# Substitution analysis of a minibinder designed against a GCN5-related N-acetyltransferase

Target, a GCN5-related N-acetyltransferase from Burkholderiaceae: MALESAHTSTSCTASIHANAELTVQASTAEDQAFLHAVFVTTRREEFMRTGWPSERVEAFLHEQSRMQDRYYRQHYGQGRFDVVRLDGEPIGRLYHAWRPEQLGEEARVIDIALLPAWRGRGIGTRLMQAVVAEADRQGLPVSLQVEVDNTVQALYRRLGFSKIGNSGIYDTMRRECGAGDLPASAAATRPLPLNILSARFSTSGNPEPAVNSANGSSRESSHSV

Starting minibinder, 63 residues: DDFDDFFDFNFPGEPPPEVIERFADLLLSPEFRKRIPPKDIWEAFEFLWFLIRALLRRRERRR

The two are predicted to dock like this:
């Protein structure tokens, strides 16, 4: 959605020089405030249109971000929760998992988001291209969930993703190994390493009750109080 | 319990704004959150987020 949306074309003049160094690095405790800020800024503008007091909007979004972080880390215990940096500056986040227990032989893009100033410059495309290239190297399909009305789905389709399911607000999309095209001009740019090794970098994986991401209809189930 | 009533709605359209506001207040309550597993809390926040977006889009169409 707003992650790779080119919703402000005025930033097409922004200088992502060919020599600018885009990196993806494991987050640390010092990055948590930044990761939170990426979430909140992605949703703040739209949420403010409610007319709610800004304090209420901020409280909701901050708690929502905290709950997301808790859920993702519990659900994807061996997941990669990475900071995206450009010339050393944090500009976004890329959350991904490789052969997570609940999905087996599959890579999952859990979340991809850039701060607003960095959207519309092809950075999200480069991040996704790096994920699918690594998945191809490993012989894996890639899956993700994306909002049904998110225009970023067009980018995913160009990279070889197709819809395989729907859970109301989200489409589940999947790319088979080798599907789709990588633009030649983007391929001429320096490759973006993700450092996805087959090595066991498990911090202490735990079997989590699977909230099957291919069937995200759990929101239609009633919840006990 | 208001939470169960909210999730068991059969509105032919979108829920009223005041129902959405009460749900938001409930989710911000620490006492409510202690009674619910963390995964369900995250999903409830996401569901409410999408309801709010649906309401905003409907208002913009009506102006």
């Amino acid at each position: 959605m707003a992650l790779e949306s080119a919703h402000t074309s005025t930033s097409c003049t922004a200088s992502i020089h060919a020599n600018a160094e885009l990196t993806v690095q494991a987050s640390t405790a010092e990055d948590q405030a930044f990761l939170h800020a990426v979430f909140v800024t992605t949703r703040r503008e739209e949420f403010m249109r409610t007319g709610w007091p800004s304090e209420r909007v901020e409280a909701f979004l901050h708690e929502q971000s905290r709950m997301q972080d808790r859920y993702y880390r519990q659900h994807y215990g061996q997941g990669r929760f990475d900071v995206v940096r450009l010339d050393g500056e944090p500009i976004g986040r890329l959350y991904h998992a490789w052969r997570p227990e609940q999905l087996g032989e599959e890579a999952r893009v859990i979340d991809i988001a850039l701060l607003p100033a960095w959207r519309g410059r092809g950075i999200g495309t480069r991040l996704m291209q790096a994920v699918v290239a690594e998945a191809d190297r490993q012989g894996l399909p890639v899956s993700l969930q994306v909002e049904v009305d998110n225009t970023v789905q067009a980018l995913y389709r160009r990279l070889g993703f197709s819809k395989i399911g729907n859970s109301g607000i989200y489409d589940t999309m999947r790319r088979e190994c080798g599907a789709g095209d990588l633009p030649a001009s983007a391929a001429a740019t320096r490759p973006l390493p993700l450092n996805i090794l087959s090595a066991r970098f498990s911090t202490s994986g735990n079997p989590e009750p699977a909230v099957n991401s291919a069937n995200g209809s759990s929101r239609e189930s009633s919840h006990s109080v | 319990d208001d939470f169960d009533d909210f999730f068991d709605f059969n509105f032919p359209g979108e829920p009223p704004p005041e129902v959405i506001e009460r749900f938001a207040d409930l989710l911000l309550s620490p006492e409510f959150r202690k009674r619910i597993p963390p995964k369900d809390i995250w999903e409830a926040f996401e569901f409410l987020w999408f309801l709010i977006r649906a309401l905003l889009r409907r208002r913009e169409r009506r102006r």

The site was largely helical. Target Phe47, Trp52, Phe60, Met67 and Tyr71 formed a hydrophobic surface, accompanied by polar Gln64 and charged Arg43, Glu46, Arg56, Glu63 and Arg70. Binder helix 4 lay along this surface, with additional contacts from helices 2 and 3.

All structures were predicted, and effects on binding were inferred from computed interface scores rather than measured. Each design was made from, and compared with, the best sequence up to that point, termed the template.

## 1. Phe7 to Ser, Ala24 to Pro, Phe45 to Ile

Changing binder Phe7 to Ser, Ala24 to Pro and Phe45 to Ile had a strongly negative predicted effect. The complex could no longer be modelled reliably. In the template, Ala24 lay against target Trp52 and Phe60, and Phe45 against target Phe60, Glu63, Gln64 and Met67, whereas Phe7 had no consistent contact. Proline may have distorted helix 2 and isoleucine may have covered less surface, but their effects were not separated.

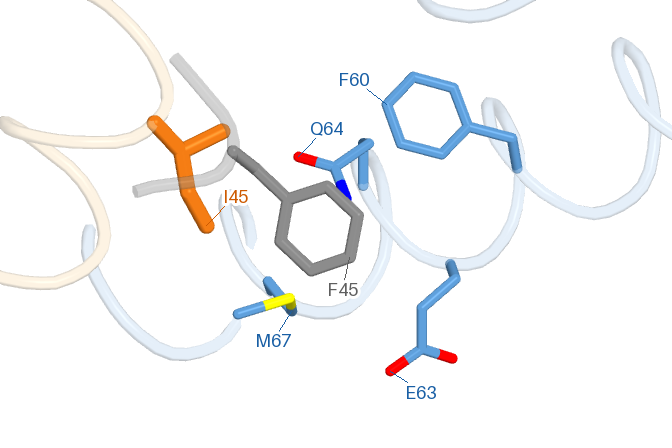
Binder Phe45 to Ile, with the old side chain in gray, the new one in orange, and target Phe60, Glu63, Gln64 and Met67 in blue. Throughout, dashed lines are the polar contacts of just the one model drawn; the description keeps to bonds found in a majority of the models.

## 2. Leu27 to Lys, Phe45 to Lys, Trp49 to Lys

With Leu27, Phe45 and Trp49 each changed to Lys, the binder ranked far worse. Its placement became uncertain. Leu27 had only grazed target Phe60, but Phe45 had occupied the middle of the site and Trp49 had rested on target Arg43 and Phe47. Charged lysines were probably poor replacements for aromatic rings over this hydrophobic surface.

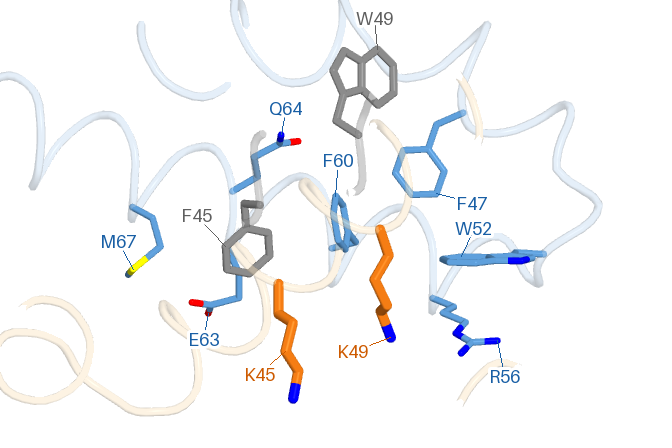
Binder Phe45 to Lys and Trp49 to Lys, superimposed on the template pose near target Phe47, Phe60, Gln64 and Met67.

## 3. Ile52 to Tyr

The single binder substitution Ile52 to Tyr was inferior by the score. Ile52 had packed against target Phe47, and the variant gave no dependable arrangement of the two chains. A larger ring bearing a hydroxyl may have been hard to accommodate where a compact aliphatic side chain had fitted.

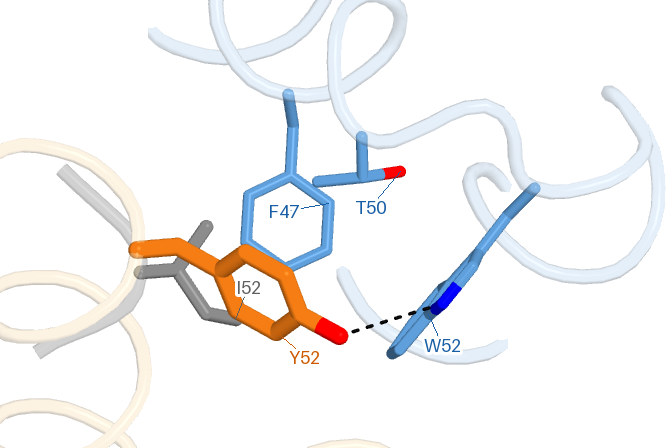
Binder Ile52 to Tyr beside target Phe47, Thr50 and Trp52.

## 4. Glu21 to Tyr, Arg53 to Gln

The design combining Glu21 to Tyr and Arg53 to Gln ranked far worse. Binder Glu21 had contacted target Trp52, and binder Arg53 had formed salt bridges with target Glu46 and Glu147. Neutral glutamine could not supply that charge pairing, a plausible cost. The new model was too uncertain to interpret, however, and the tyrosine may also have contributed.

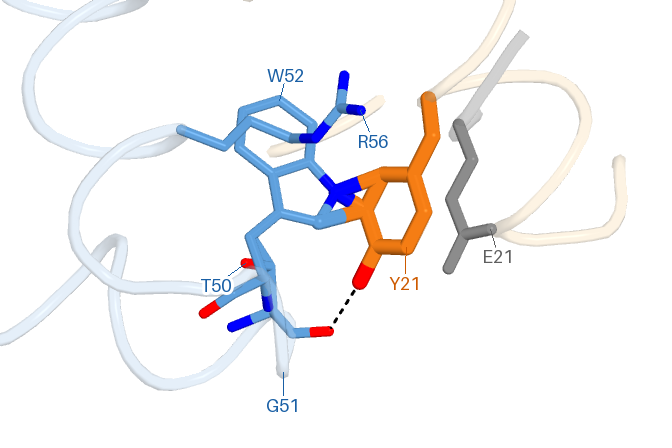
Binder Glu21 to Tyr near target Thr50, Gly51, Trp52 and Arg56.

## 5. Phe3 to Gln, Leu27 to His

For binder Phe3 to Gln with Leu27 to His, the predicted effect was strongly negative. No reliable complex emerged. The old contacts did not explain this, since Phe3 had no persistent partner on the target and Leu27 only brushed target Phe60. The polar replacements might instead have disturbed the binder's own packing.

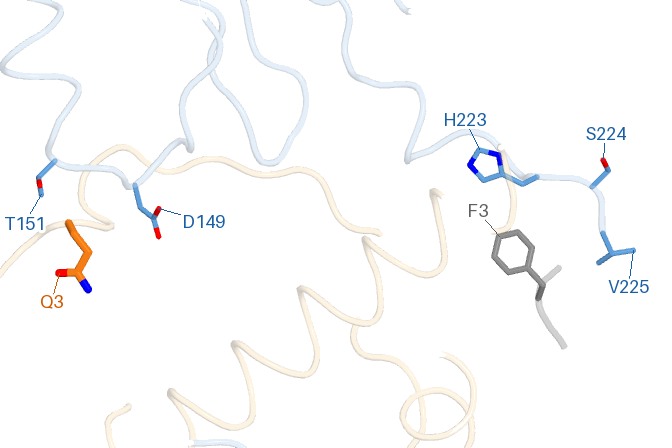
Binder Phe3 to Gln, superimposed on the template pose, with target Asp149, Thr151 and His223.

## 6. Leu48 to Phe

The single binder substitution Leu48 to Phe was far superior by the score. Leucine had contacted target Phe60, whereas phenylalanine reached both Phe60 and Trp52, suggesting that its ring better filled the space beside these aromatic residues. Binder Phe6 and Leu27 also gained packing against target Ile169 and Phe60, respectively, while binder Arg59 lost a hydrogen bond to the backbone of target Arg49. This design became the template.

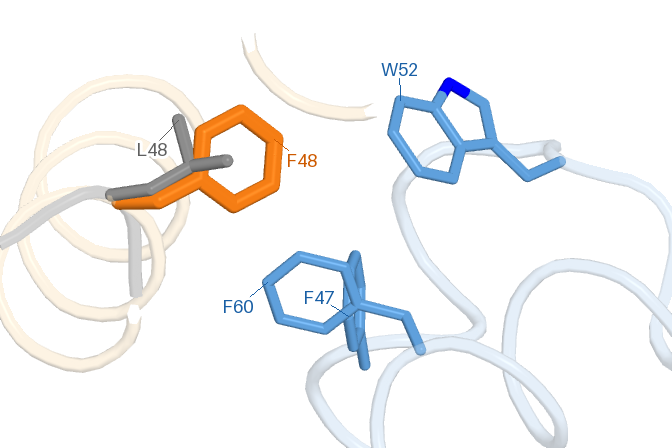
Binder Leu48 to Phe with target Phe47, Trp52 and Phe60.

## 7. Pro17 to Arg, Trp42 to Glu

With Pro17 changed to Arg and Trp42 to Glu, the binder ranked far worse. Trp42 had covered target Phe39, Met67, Gln68 and Tyr71. In a shifted pose, Glu42 instead formed salt bridges with target Arg70 and Arg219, which apparently did not make up for the lost aromatic packing. Binder Arg17 made only glancing contact with target Thr50, Gly51 and Trp52, and its own effect was not isolated.

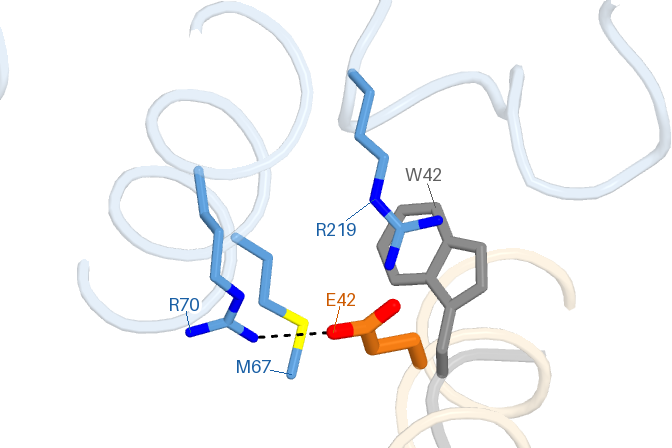
Binder Trp42 to Glu with target Met67, Arg70 and Arg219, the template binder superimposed on the new pose.

## 8. Pro17 to Arg, Phe48 to Leu, Trp49 to Tyr

Changing binder Pro17 to Arg, Phe48 to Leu and Trp49 to Tyr had a positive predicted effect. The pose shifted, and Tyr49 kept target Arg43 and Phe47 as partners while exchanging Glu46 for Leu61 and Gln64. Position 48 lost contact with target Trp52, which binder Ile52 now reached. The salt bridge to target Glu46 passed from binder Arg53 to Arg57, and Arg17 had no consistent contact.

Tyrosine may have fitted this part of the site better, although no single substitution could be credited. All three were carried forward, returning position 48 to its original leucine.

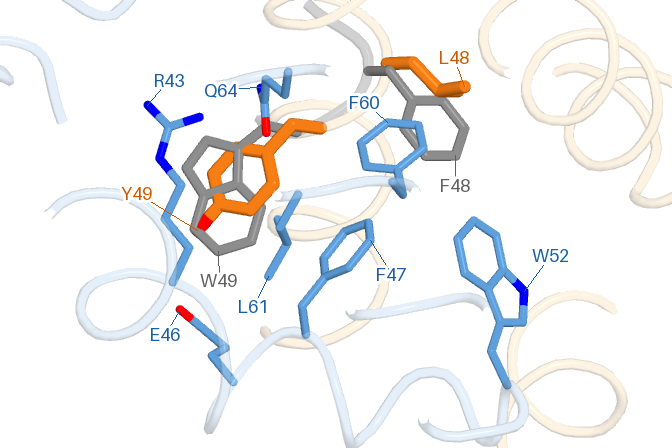
Binder Trp49 to Tyr and Phe48 to Leu with target Arg43, Phe47, Trp52, Phe60, Leu61 and Gln64.

## 9. Glu21 to Ile, Arg33 to Ile, Arg57 to Tyr

The design combining Glu21 to Ile, Arg33 to Ile and Arg57 to Tyr was far inferior by the score. It could not be positioned with confidence. The three original binder residues had formed salt bridges with target Arg56, Glu63 and Glu46, respectively, and Glu21 had also hydrogen-bonded to target Trp52. Together, these polar pairings may have helped orient the binder.

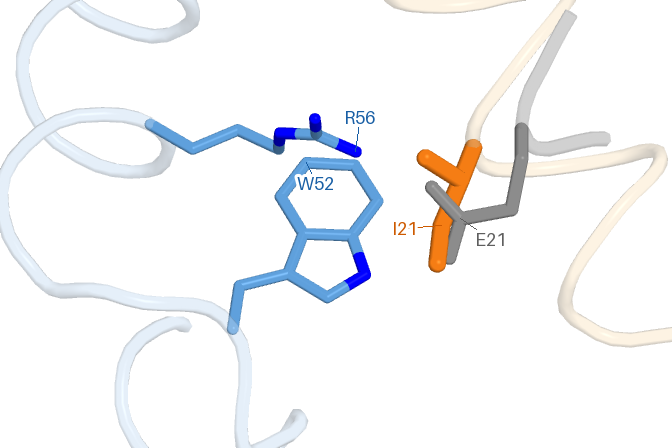
Binder Glu21 to Ile beside target Trp52 and Arg56.

## 10. Glu46 to Thr

Binder Glu46 to Thr, made alone, ranked far worse. The glutamate had formed a salt bridge with target Arg43 and a hydrogen bond with target Gln64, whereas threonine scarcely reached Gln64. The binder moved, and its Pro38 and Lys39 lost contact with target Arg70 and Tyr71. The length and negative charge of glutamate therefore appeared to anchor helix 4.

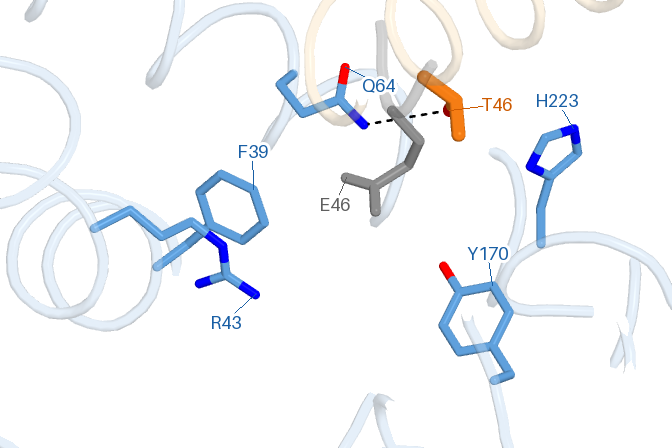
Binder Glu46 to Thr near target Phe39, Arg43, Gln64 and Tyr170.

## 11. Pro16 to Thr, Ile20 to Ala, Leu28 to Met

With Pro16 changed to Thr, Ile20 to Ala and Leu28 to Met, the binder ranked better. Positions 16 and 20 had no persistent target contact before or after, and Met28 lay against target Ala59, Phe60 and Glu63 just as leucine had. Contacts at these positions thus offered no clear explanation.

Elsewhere, binder Arg17 reached target Thr50 and binder Phe50 reached target Glu147, while binder Glu21 and Ala24 lost interactions with target Arg56 and Trp52, respectively. All three substitutions entered the template.

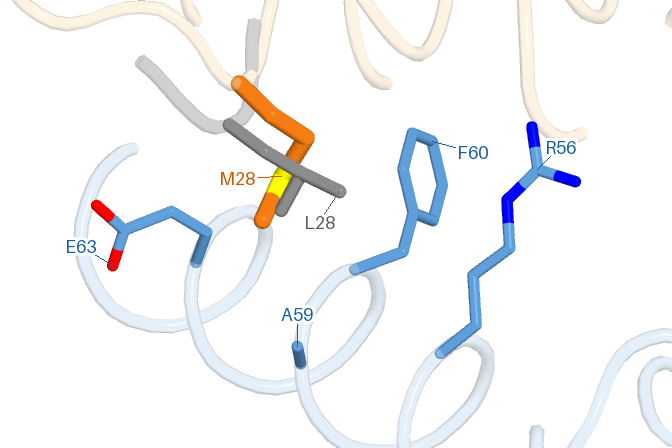
Binder Leu28 to Met with target Arg56, Ala59, Phe60 and Glu63.

## 12. Phe45 to Trp, Glu60 to Met

For binder Phe45 to Trp with Glu60 to Met, the predicted effect was strongly negative. Trp45 kept contact with target Phe60 and Gln64 but left Glu63 and Met67 for Phe39, Arg43, Phe47 and Leu61. The pose shifted, separating binder Met28 from target Ala59 and binder Pro38 from target Arg70. Binder position 60 lost only a marginal contact with target Arg49. The bulkier ring may have displaced the binder despite touching more residues.

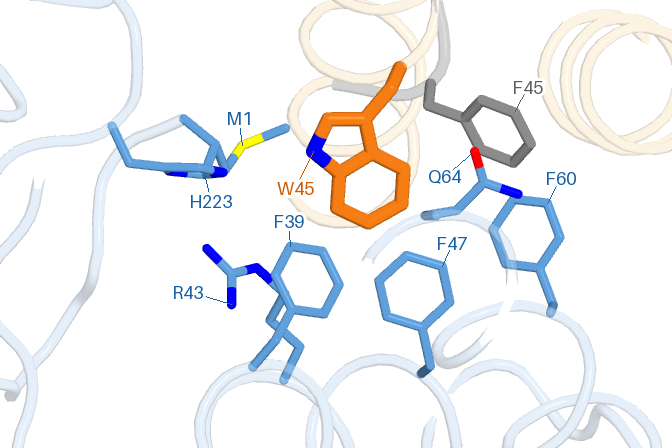
Binder Phe45 to Trp with target Phe39, Arg43, Phe47, Phe60 and Gln64.

## 13. Phe45 to Glu, Arg53 to Gln, Arg57 to Leu

The binder carrying Phe45 to Glu, Arg53 to Gln and Arg57 to Leu was far inferior by the score. In an altered pose, Glu45 still met target Phe60, Gln64 and Met67 but brought a negative charge close to target Glu63. Replacing Arg53 and Arg57 removed salt bridges to target Glu147 and Glu46, respectively. Poorer charge complementarity was a likely shared cause.

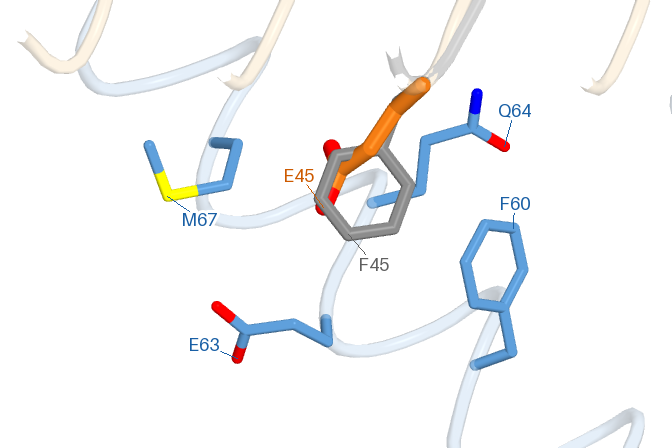
Binder Phe45 to Glu beside target Phe60, Glu63, Gln64 and Met67.

## 14. Lys39 to Leu, Tyr49 to Pro, Arg53 to Asn

Changing binder Lys39 to Leu, Tyr49 to Pro and Arg53 to Asn gave a design that ranked far worse. Leu39 preserved contact with target Tyr71, but Pro49 retained only target Phe47, and Asn53 lacked the salt bridge to target Glu147. As the binder shifted, its Glu46 lost the hydrogen bond to target Gln64. Proline, which lacks a backbone amide hydrogen, may also have destabilized helix 4.

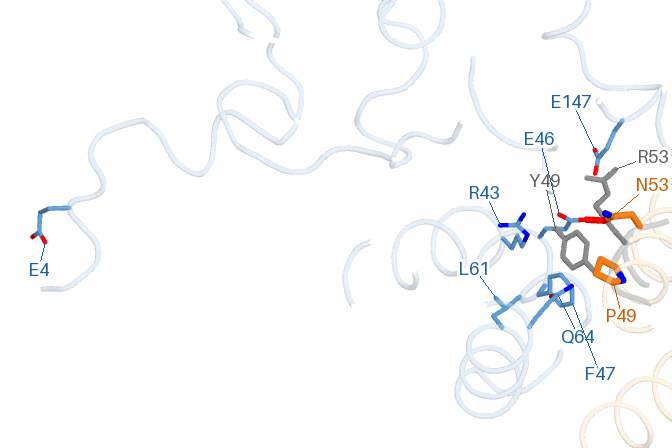
Binder Tyr49 to Pro and Arg53 to Asn with target Arg43, Glu46, Phe47, Leu61 and Glu147.

## 15. Trp42 to Glu

Binder Trp42 to Glu, made alone, had a strongly negative predicted effect. Tryptophan had spanned target Phe39, Gln64, Met67, Gln68 and Tyr71. Glutamate contacted only target Met67 and Arg70, forming a salt bridge with the latter, and the pose changed. This isolated a substitution from design 7 and supported the inference that an ion pair could not replace broad aromatic packing here.

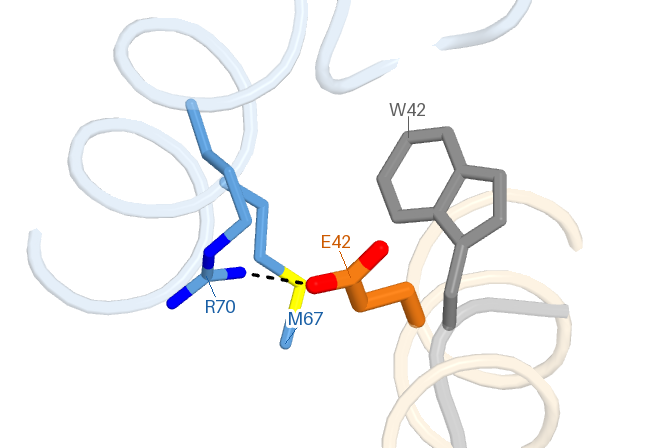
Binder Trp42 to Glu with target Met67 and Arg70, the template binder superimposed on the new pose.

## 16. Met28 to Ile, Lys39 to Phe, Phe45 to Gln

The combination of binder Met28 to Ile, Lys39 to Phe and Phe45 to Gln was far inferior by the score. Its new contacts could not be assigned reliably. Met28 and Phe45 had both covered target Phe60 and Glu63, and Lys39 had rested on target Tyr71. Loss of the phenyl ring was a plausible contributor, although the accompanying substitutions prevented firm attribution.

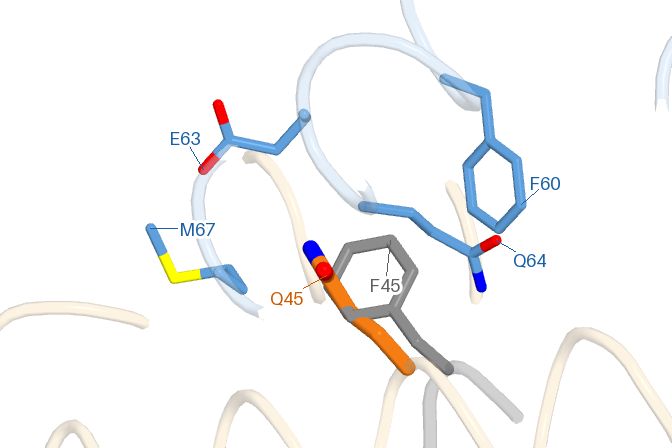
Binder Phe45 to Gln near target Phe60, Glu63, Gln64 and Met67.

## 17. Glu21 to Asp, Pro38 to Leu

The design combining Glu21 to Asp and Pro38 to Leu ranked better. Binder Asp21 kept the hydrogen bond and packing with target Trp52 and added a backbone hydrogen bond with target Arg56. Binder Leu38 reached target Tyr71 and Gln74 as well as Arg70. In the shifted pose, binder Ala24 regained target Trp52, while binder Trp42 lost target Phe39. Either the added hydrogen bond or the wider packing could have helped, and both substitutions were retained.

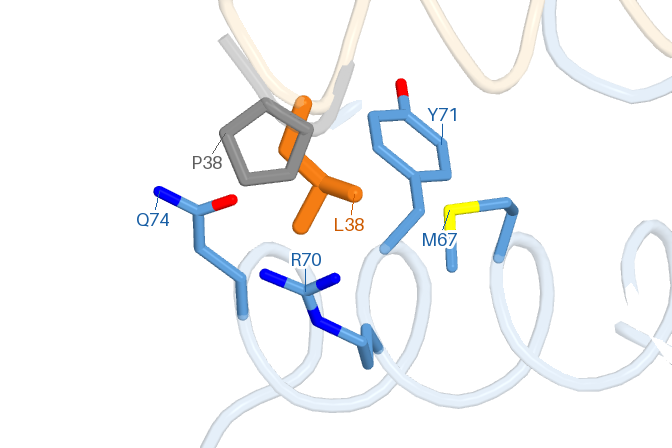
Binder Pro38 to Leu with target Met67, Arg70, Tyr71 and Gln74, the template binder superimposed on the new pose.

## Resulting binder and target preferences

Design 17 was the best overall, ranking far better than the starting binder with a confidently predicted interface. Its net substitutions were Pro16 to Thr, Pro17 to Arg, Ile20 to Ala, Glu21 to Asp, Leu28 to Met, Pro38 to Leu and Trp49 to Tyr.

Final sequence: DDFDDFFDFNFPGEPTREVADRFADLLMSPEFRKRIPLKDIWEAFEFLYFLIRALLRRRERRR

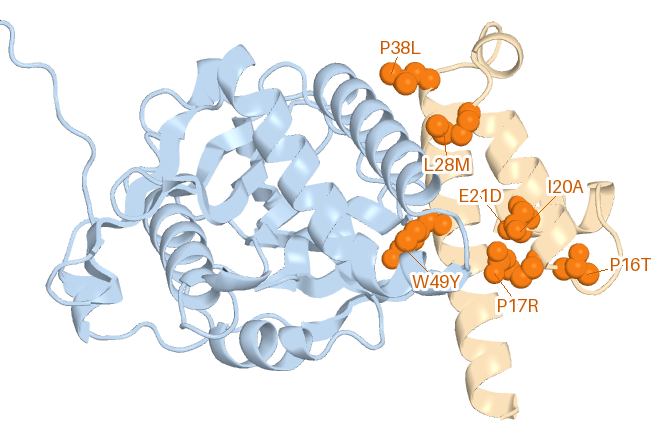
The final complex, with the target in pale blue, the binder in pale orange and side chains differing from the start as orange spheres.

The predictions favored an aromatic face on binder helix 4, with Trp42 against target Met67 and Tyr71, Phe45 against target Phe60 and Met67, and Tyr49 against target Arg43, Phe47 and Leu61. Aliphatic binder residues Met28, Leu38, Leu48 and Ile52 extended this surface. Phenylalanine at position 48 was strongly favored in the starting background but was not tested alone afterward.

Around this core, the predictions favored complementary polar groups. The clearest case was binder Glu46, paired with target Arg43 and Gln64. Evidence from combined substitutions also supported basic residues at binder positions 33, 53 and 57, facing target Glu63, Glu147 and Glu46, and an acidic hydrogen-bond acceptor at position 21, beside target Trp52.

Individually, binder Trp42 to Glu, Glu46 to Thr and Ile52 to Tyr were disfavored. In combination with other changes, the predictions also argued against replacing Phe45, introducing proline at helical positions 24 or 49, and placing polar residues at positions 3 or 27, even though those two positions had little direct contact with the target.